# Fitting a minibinder to DinB

The target is damage-inducible protein DinB from Balneolaceae, possibly a single domain of it: MKKCKGVLLSILVVLCWIQPLQAQETNNFKDQFNGHFDYASRVLALAEAMPAEKYSWRPDDGVMSVEEVYTHIARYNYYYLESSFGIPAPDDVDVENIESITGKEKVVDILKRSIEHVKGAIEEMPDSKLQEETQMYGNTVNGQAVLLQLITHKSEHVGQSIAYARMNGIVPPWNR

The starting binder has 63 residues: SRNVDYSDFEAFFNVLDDSENDPKFYIIFFKEEDDKLKFYVQDGDGDVSEISQEEAIEYFKLL

Backbone model:
């Protein structure tokens, strides 16, 4: 009786301290991804604030224009999910030609749709996909590495978009 | 030339220059100061330099 109670208590303490490793680590990464992705998605508010007449502006030849940066972000929101996870874009989205879309209304629409597509894909993604091997740019990586690349690539172009806005005298909405 | 406090800046972005045998990474960052947009570059050694807007645009070509 005394030894059984002591063993049961020790088992309960161990179970409390050893949480399921797989569940906690998997949930923590998706939460961190969502937080970073939501922050980088502030570029949508910038695109909405950017005047339509500035959408074709570029700082120099050989550099993407304002709208090309936004559509480039949108393209790669779809690209990594399809290329590395086999998650297709919606049938009415031609991923390879997204960067040919011009004009504020259409560009804001595809940017917004691409952001919502990533959010939905992460919500539906089985946690096992984070550790599964896949391909990215001809290299074997895991799903976590692909998602980190998606965020890193997006954040670089968000910085570029902010610089473009400032070069045109546009203050980002979150800096007003 | 120690650590840069990037929180003092509007935004920053990494740039890879792999045009030579030895790829080089740069961090471009900027802020508005006295109603002027100012750009900076940090190289792989951590050295920070103020650069012109024209020079910053050349780094944009690598994105």
């Amino acid at each position: 009786m005394k030894k059984c109670k002591g063993v049961l208590l020790s088992i309960l303490v161990v179970l409390c301290w050893i949480q399921p490793l797989q569940a906690q680590e998997t949930n923590n990464f998706k939460d961190q991804f969502n937080g970073h992705f939501d922050y980088a998605s502030r570029v949508l508010a910038l695109a909405e604030a950017m005047p339509a007449e500035k959408y074709s502006w570029r700082p120099d030849d050989g550099v993407m224009s304002v709208e090309e940066v936004y559509t480039h972000i949108a393209r790669y929101n779809y690209y990594y999910l399809e290329s590395s996870f086999g998650i297709p874009a919606p049938d009415d989205v031609d991923v390879e030609n997204i960067e040919s879309i011009t004009g504020k209304e259409k560009v804001v629409d595809i940017l917004k749709r691409s952001i919502e597509h990533v959010k939905g894909a992460i919500e539906e993604m089985p946690d096992s996909k984070l550790q599964e091997e896949t391909q990215m740019y001809g290299n074997t990586v895991n799903g976590q590495a692909v998602l980190l690349q998606l965020i890193t690539h997006k954040s670089e172009h968000v910085g570029q978009s902010i610089a473009y806005a400032r070069m045109n005298g546009i203050v980002p909405p979150w800096n007003r | 030339s120690r650590n840069v406090d990037y929180s003092d800046f509007e935004a920053f972005f990494n740039v890879l220059d792999d045009s030579e045998n030895d790829p080089k990474f740069y961090i471009i960052f900027f802020k508005e100061e006295d109603d002027k947009l100012k750009f900076y570059v940090q190289d792989g050694d951590g050295d920070v330099s103020e650069i012109s807007q024209e020079e910053a645009i050349e780094y944009f070509k690598l994105l």

The site centres on a helical stretch of the target from Glu156 to Met167, beside a loop bearing Pro59, Asp60 and Val63. The binder faces it with three strands and a helix.

All structures and binding effects here come from computation, not experiment. Each design edits the reference, the best binder so far, and edited residues always belong to the binder.

## Design 1

How does Glu32→Tyr alter predicted recognition of the target? It is essentially unchanged. On the second strand, a salt bridge to the target's Arg166 gives way to tyrosine packing against that arginine. The two contacts seem roughly interchangeable here, and the reference stays.

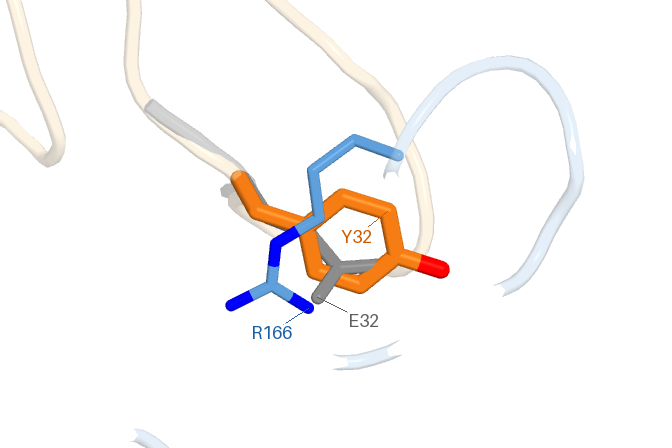
Glu32→Tyr beside Arg166, with the old binder laid onto the new pose, the old side chain gray, the new one orange and the target blue. Only one of the repeated predictions is pictured each time, with dashes for its possible hydrogen bonds; the text follows the consensus of the predictions, so the two can differ.

## Design 2

Consider Phe39→Thr with Ile57→Leu. Do they raise, lower or preserve predicted binding? They lower it. In the reference, third-strand Phe39 rests on the target's Met167, and helical Ile57 on its Pro59 and Asp60. No reliable pose emerges, though little threonine would plausibly cover less of the methionine.

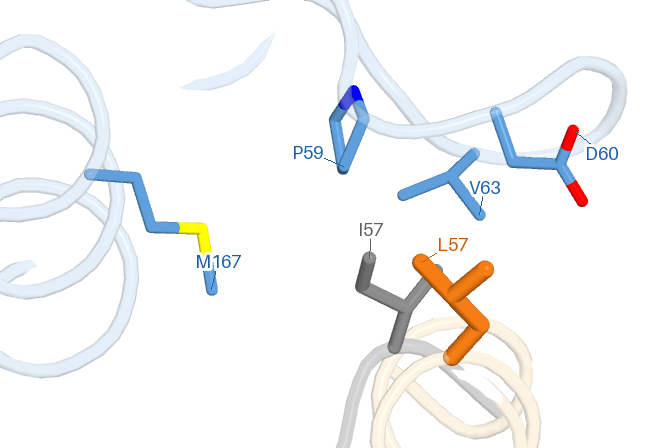
Ile57→Leu with the target's Pro59, Asp60, Val63 and Met167.

## Design 3

Would swapping in Phe13→Arg and Leu63→Asn be an upgrade? No, a predicted downgrade. First-strand Phe13 lies against the target's Glu156 and Gly159, and terminal Leu63 against its Gln160. Both hydrophobic side chains turn polar, which may cost packing, but the new arrangement is uncertain.

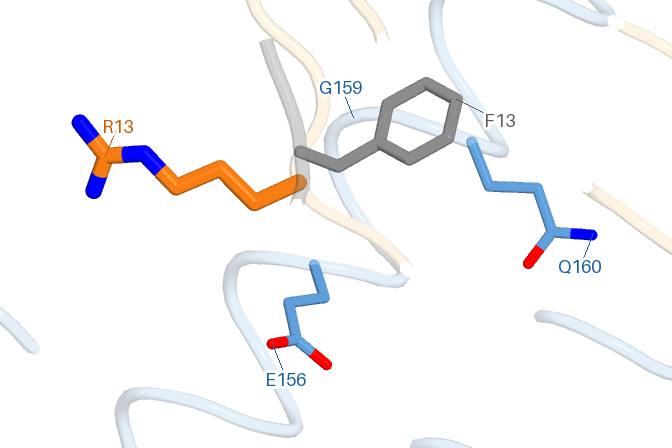
Phe13→Arg with the target's Glu156, Gly159 and Gln160.

## Design 4

Do Glu32→Gln and Leu63→Lys weaken or strengthen the modelled grip? They weaken it. Glutamine lacks the charge that paired with the target's Arg166, and lysine puts a charge where leucine met its Gln160. With no dependable pose, either could be responsible.

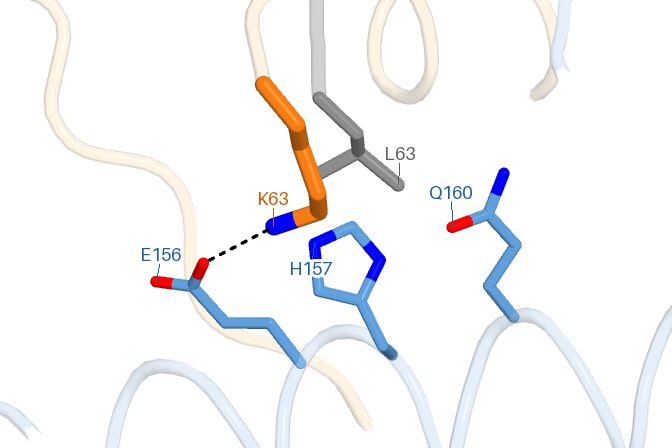
Leu63→Lys with the target's Glu156, His157 and Gln160.

## Design 5

Would the Phe13→Lys, Phe30→Trp variant bind less well than the reference? Yes, less well, by prediction. Second-strand Phe30 sits on the target's Ile162 and Ala163. Tryptophan might crowd that spot while lysine gives up the ring over its Gly159, but the pose is too uncertain to tell.

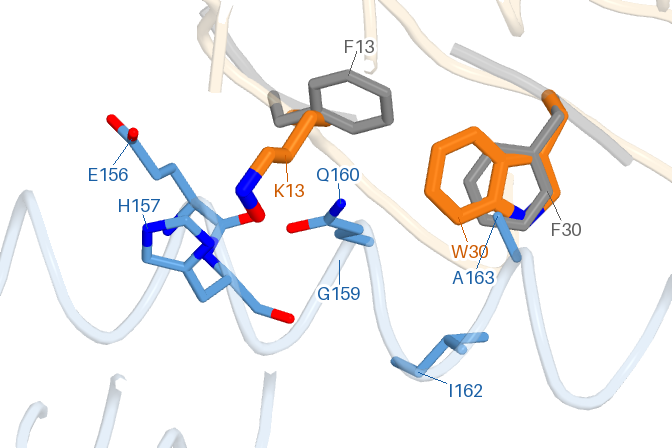
Phe30→Trp and Phe13→Lys with the target's Glu156, Gly159, Ile162 and Ala163.

## Design 6

What do Phe13→Lys and Leu37→Tyr do to predicted recognition? It worsens sharply, and no pose is convincing. Third-strand Leu37 nestles against the target's Arg166 and Met167. With the same lysine as design 5, the steeper fall hints that tyrosine at 37 is harder to accommodate than tryptophan at 30.

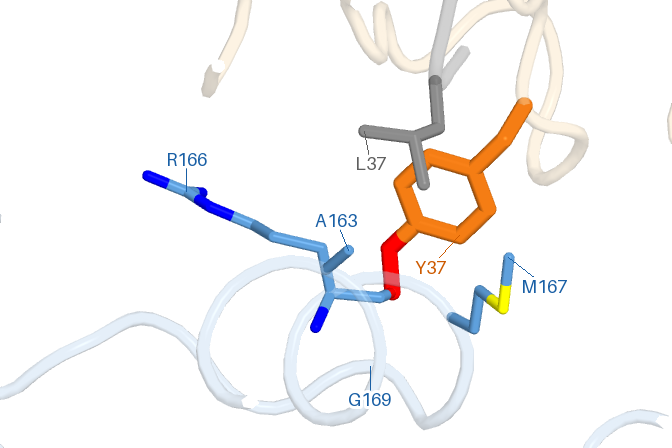
Leu37→Tyr with the target's Ala163, Arg166 and Met167.

## Design 7

Take Asp43→Asn. Does it raise, lower or preserve predicted binding? It preserves it. Neither version of this third-strand residue keeps a steady hold on the target, so its charge appears to matter little. The reference stays.

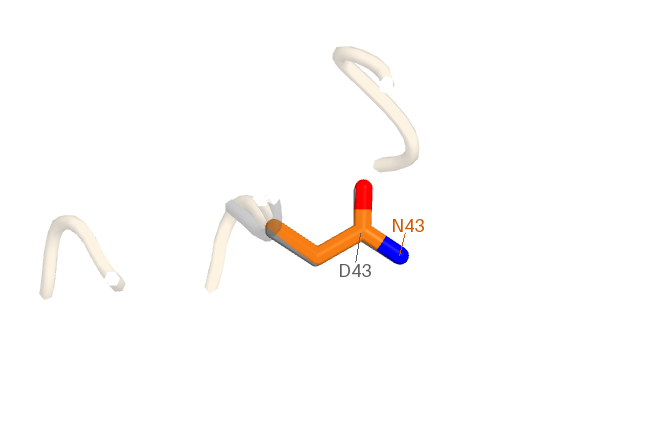
Asp43→Asn, with no target residue close enough to draw.

## Design 8

Suppose Phe13→Trp and Phe39→Leu go in. Is that an upgrade? No, it is a computed downgrade. Both stay hydrophobic, but the side chain facing the target's Gly159 grows and the one facing its Met167 shrinks. Shape may therefore matter, although the new contacts are unresolved.

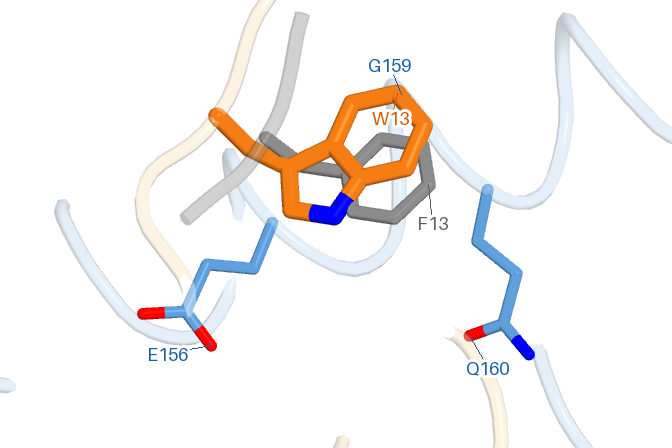
Phe13→Trp with the target's Glu156, Gly159 and Gln160.

## Design 9

Is the grip weaker or stronger with Phe30→Gln and Leu37→Gln? Weaker, in the model. The original pair covers the target's Ile162, Ala163, Arg166 and Met167. Polar amides probably suit this largely greasy surface poorly, though there is no trustworthy pose to check.

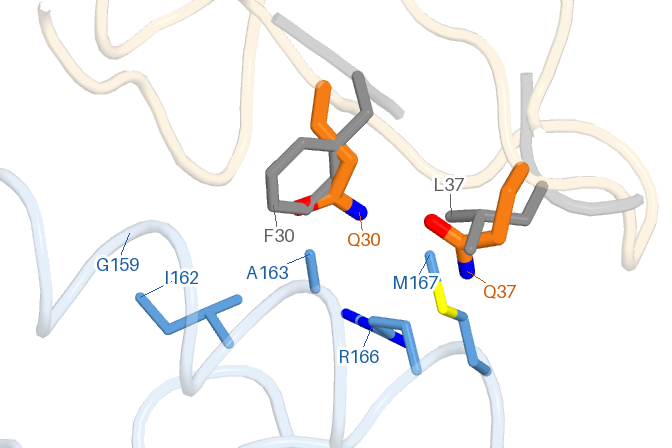
Phe30→Gln and Leu37→Gln with the target's Ile162, Ala163, Arg166 and Met167.

## Design 10

Would a binder with Phe13→Asp and Phe30→Asn bind less well than the reference? Yes, that is the prediction. Two rings on the target's helix become short polar groups, and aspartate could repel its Glu156. The placement is uncertain, so this remains an inference.

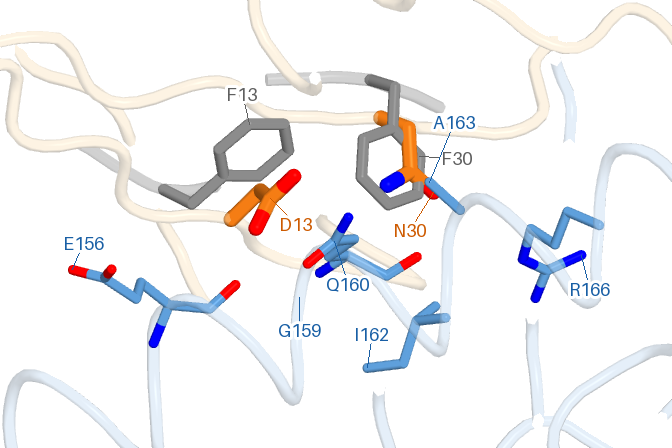
Phe13→Asp and Phe30→Asn with the target's Glu156, Gly159, Ile162 and Ala163.

## Design 11

How does Glu10→Tyr affect predicted recognition? It improves, making this the new reference. First-strand Glu10 touched the target's Ile162 and formed a salt bridge with its Arg166. Tyrosine packs only on the arginine, and the binder's Glu32 loses its bridge too. Aromatic rings can pair well with arginine, but the contacts alone don't explain the gain.

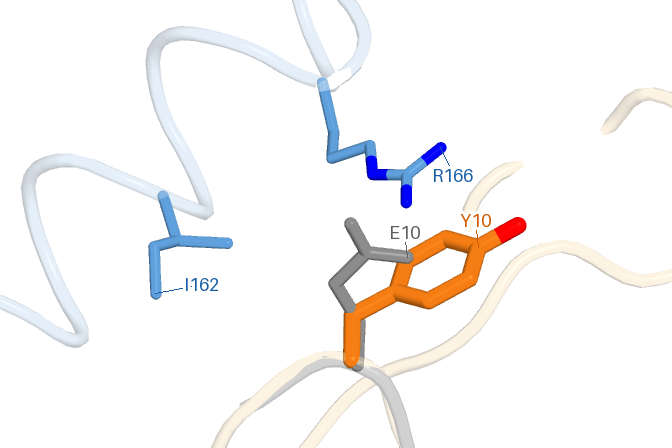
Glu10→Tyr with the target's Ile162 and Arg166, the old binder laid onto the new pose.

## Design 12

Consider Asn14→Lys with Phe60→Met. Does predicted binding rise, fall or hold? It rises, and both edits carry forward. Position 14 only grazes the target's Glu156, before and after. On the binder's helix, Met60 keeps the target's Tyr164 and Met167 while trading its Ala163 for Val63. A flexible chain may fit better between the target's helix and loop, though neither edit is tested alone.

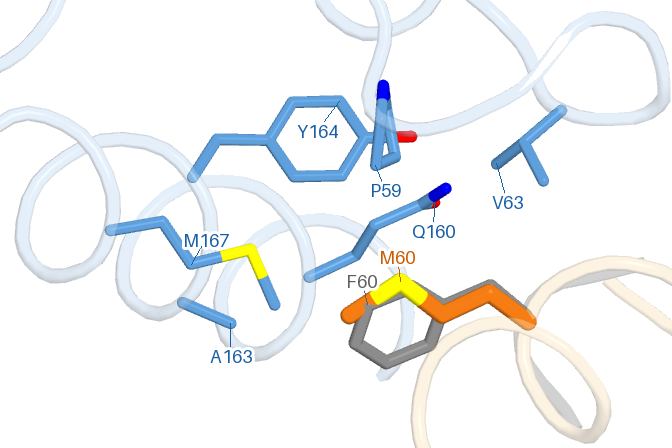
Phe60→Met with the target's Val63, Ala163, Tyr164 and Met167.

## Design 13

Would Phe30→Val plus Leu63→Met be an upgrade? No, a large predicted downgrade. Valine loses the target's Ile162 and hardly reaches its Ala163. Met63 keeps the target's Gln160 but drops His157, which leucine touches in the current reference. The binder's Met60 also leaves the target's Tyr164, suggesting that packing loosens broadly.

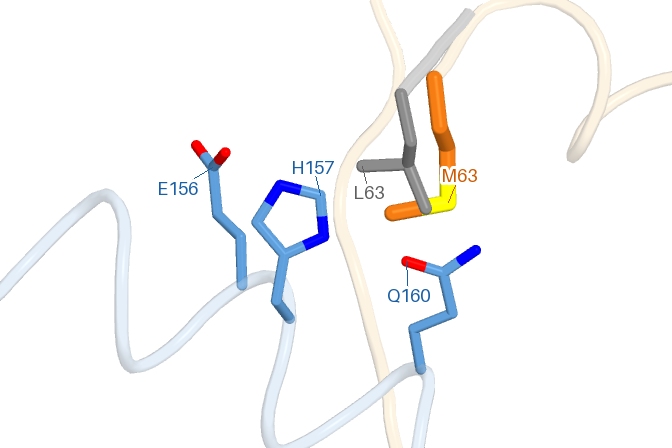
Leu63→Met with the target's Glu156, His157 and Gln160.

## Design 14

Do Phe13→Asp and Lys61→Met loosen or tighten the modelled grip? They loosen it greatly. Lys61, on the binder's helix, forms a salt bridge with the target's Asp60 and leans on its Val63. Methionine cannot make that bridge, and the ring at 13 goes too. No clear pose remains to separate the effects.

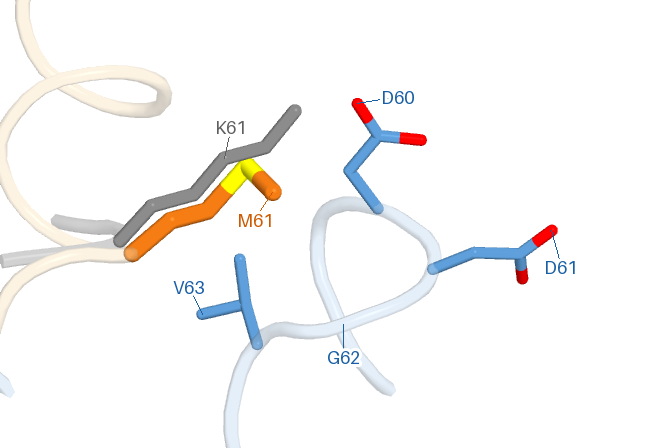
Lys61→Met with the target's Asp60, Asp61, Gly62 and Val63.

## Design 15

Would the Tyr10→Glu, Glu32→Met variant bind less well than the reference? No, it is predicted to bind better, and becomes the reference. Glu10 regains the target's Ile162 and the salt bridge to its Arg166. Met32 packs on that arginine, where Glu32 had no steady contact, and the binder's Phe30 gains the target's Gly159. One charged and one nonpolar partner may suit arginine's charged tip and hydrocarbon stem.

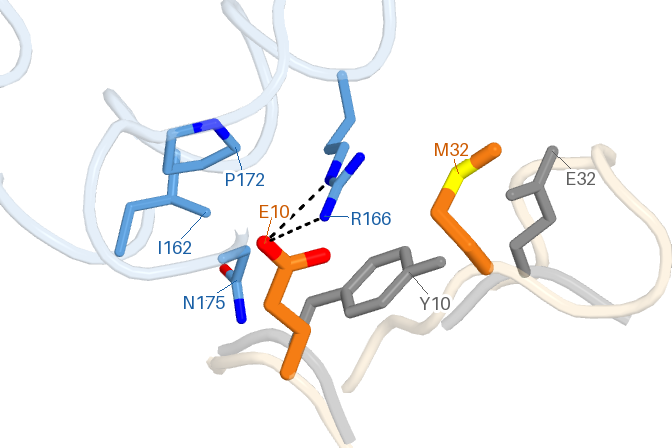
Tyr10→Glu and Glu32→Met with the target's Ile162, Arg166, Pro172 and Asn175.

## Design 16

How do Glu10→Trp and Met32→Asp change predicted recognition? It becomes much worse. Tryptophan touches the target's Arg166 but gives up the salt bridge and Ile162. Aspartate, perhaps too short, finds no lasting contact, and the binder's Phe30 slips off the target's Gly159.

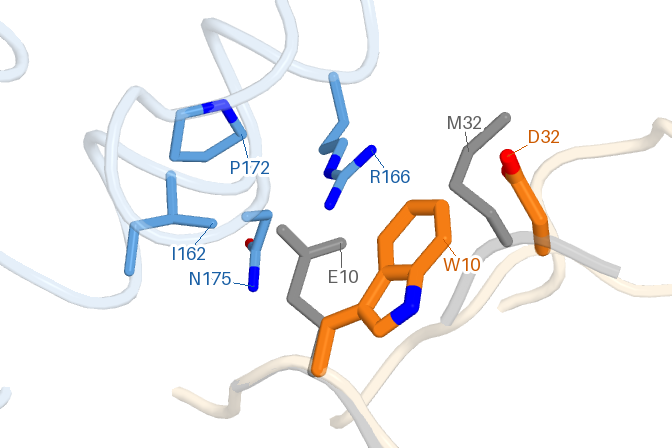
Glu10→Trp and Met32→Asp with the target's Ile162 and Arg166.

## Design 17

Take Phe39→Tyr with Glu58→Pro. Is predicted binding raised, lowered or preserved? It is lowered substantially, with no credible pose. Tyrosine adds a hydroxyl by the target's Met167. Proline removes a like charge near its Asp60, but may disrupt the binder's helix and outweigh any relief.

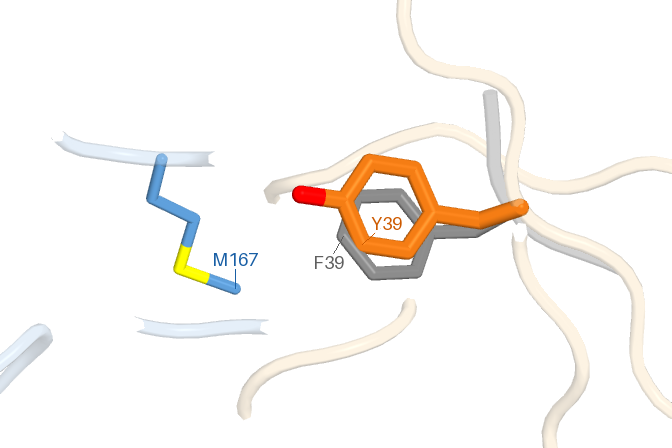
Phe39→Tyr with the target's Met167.

## Design 18

Suppose Glu10→Ala and Phe30→Tyr are swapped in. Is that an upgrade? No, a steep computed downgrade. Alanine loses the target's Arg166 and merely brushes its Gly159 and Ile162. Tyr30 keeps the target's Ile162 and Ala163 but exchanges Gly159 for Arg166, which apparently cannot make up for the losses.

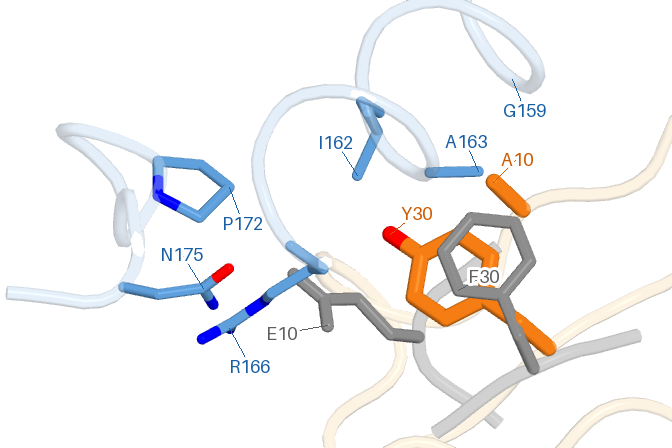
Phe30→Tyr and Glu10→Ala with the target's Gly159, Ile162, Ala163 and Arg166.

## Design 19

Do Phe30→Leu and Met32→Asp weaken or strengthen the predicted grip? They weaken it markedly. Leucine holds the target's Ile162 and Ala163 but misses Gly159, and aspartate scarcely meets its Arg166. As in design 16, an opposite charge at 32 seems a poor substitute for reach.

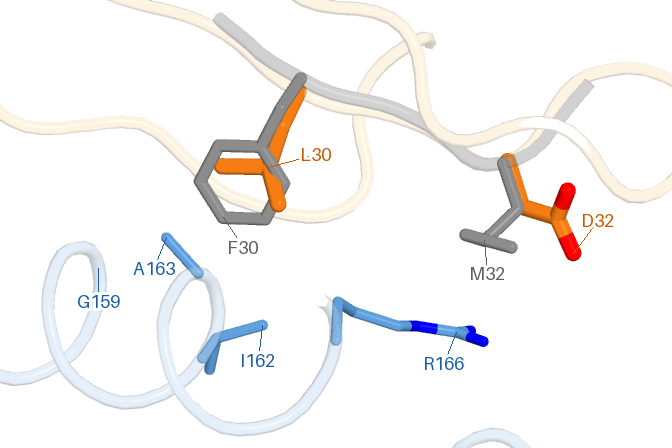
Phe30→Leu and Met32→Asp with the target's Gly159, Ile162, Ala163 and Arg166.

## What this target wants

The best binder is design 15, which differs from the start by Asn14→Lys, Glu32→Met and Phe60→Met. It is predicted to bind far better, with a confidently modelled interface.

Its sequence is: SRNVDYSDFEAFFKVLDDSENDPKFYIIFFKMEDDKLKFYVQDGDGDVSEISQEEAIEYMKLL

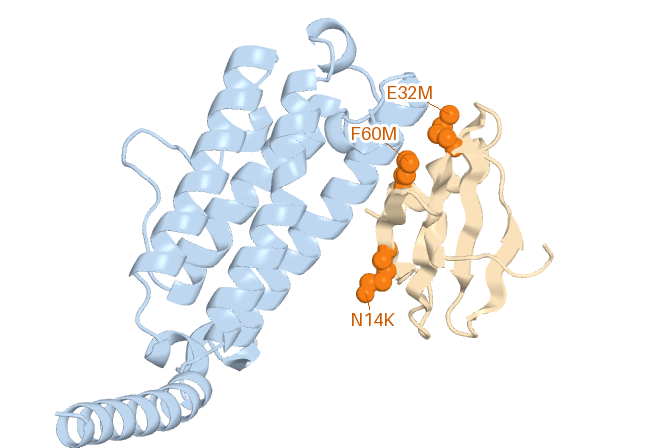
The final complex, with the target pale blue, the binder pale orange and side chains that differ from the start as orange spheres.

The predictions favor hydrophobic cover along the target's helix. The binder's Phe13 and Phe30 lie over the target's Gly159, whose missing side chain leaves room for rings, and Phe30 extends across its Ile162 and Ala163. The binder's Leu37, Phe39 and Met60 gather around the target's Met167, and Leu63 rests on its Gln160.

Around the target's Arg166, the favored combination is glutamate at binder position 10 and methionine at 32, although tyrosine at 10 helps while 32 is still glutamate. At the target's loop, the best design keeps Ile57 on Pro59 and Lys61 paired with Asp60.

The predictions discourage polar or resized replacements at binder positions 13, 30, 37 and 39, aspartate at 32, and proline at 58. Those edits all come in pairs, so the overall pattern is firmer than the verdict on any one residue.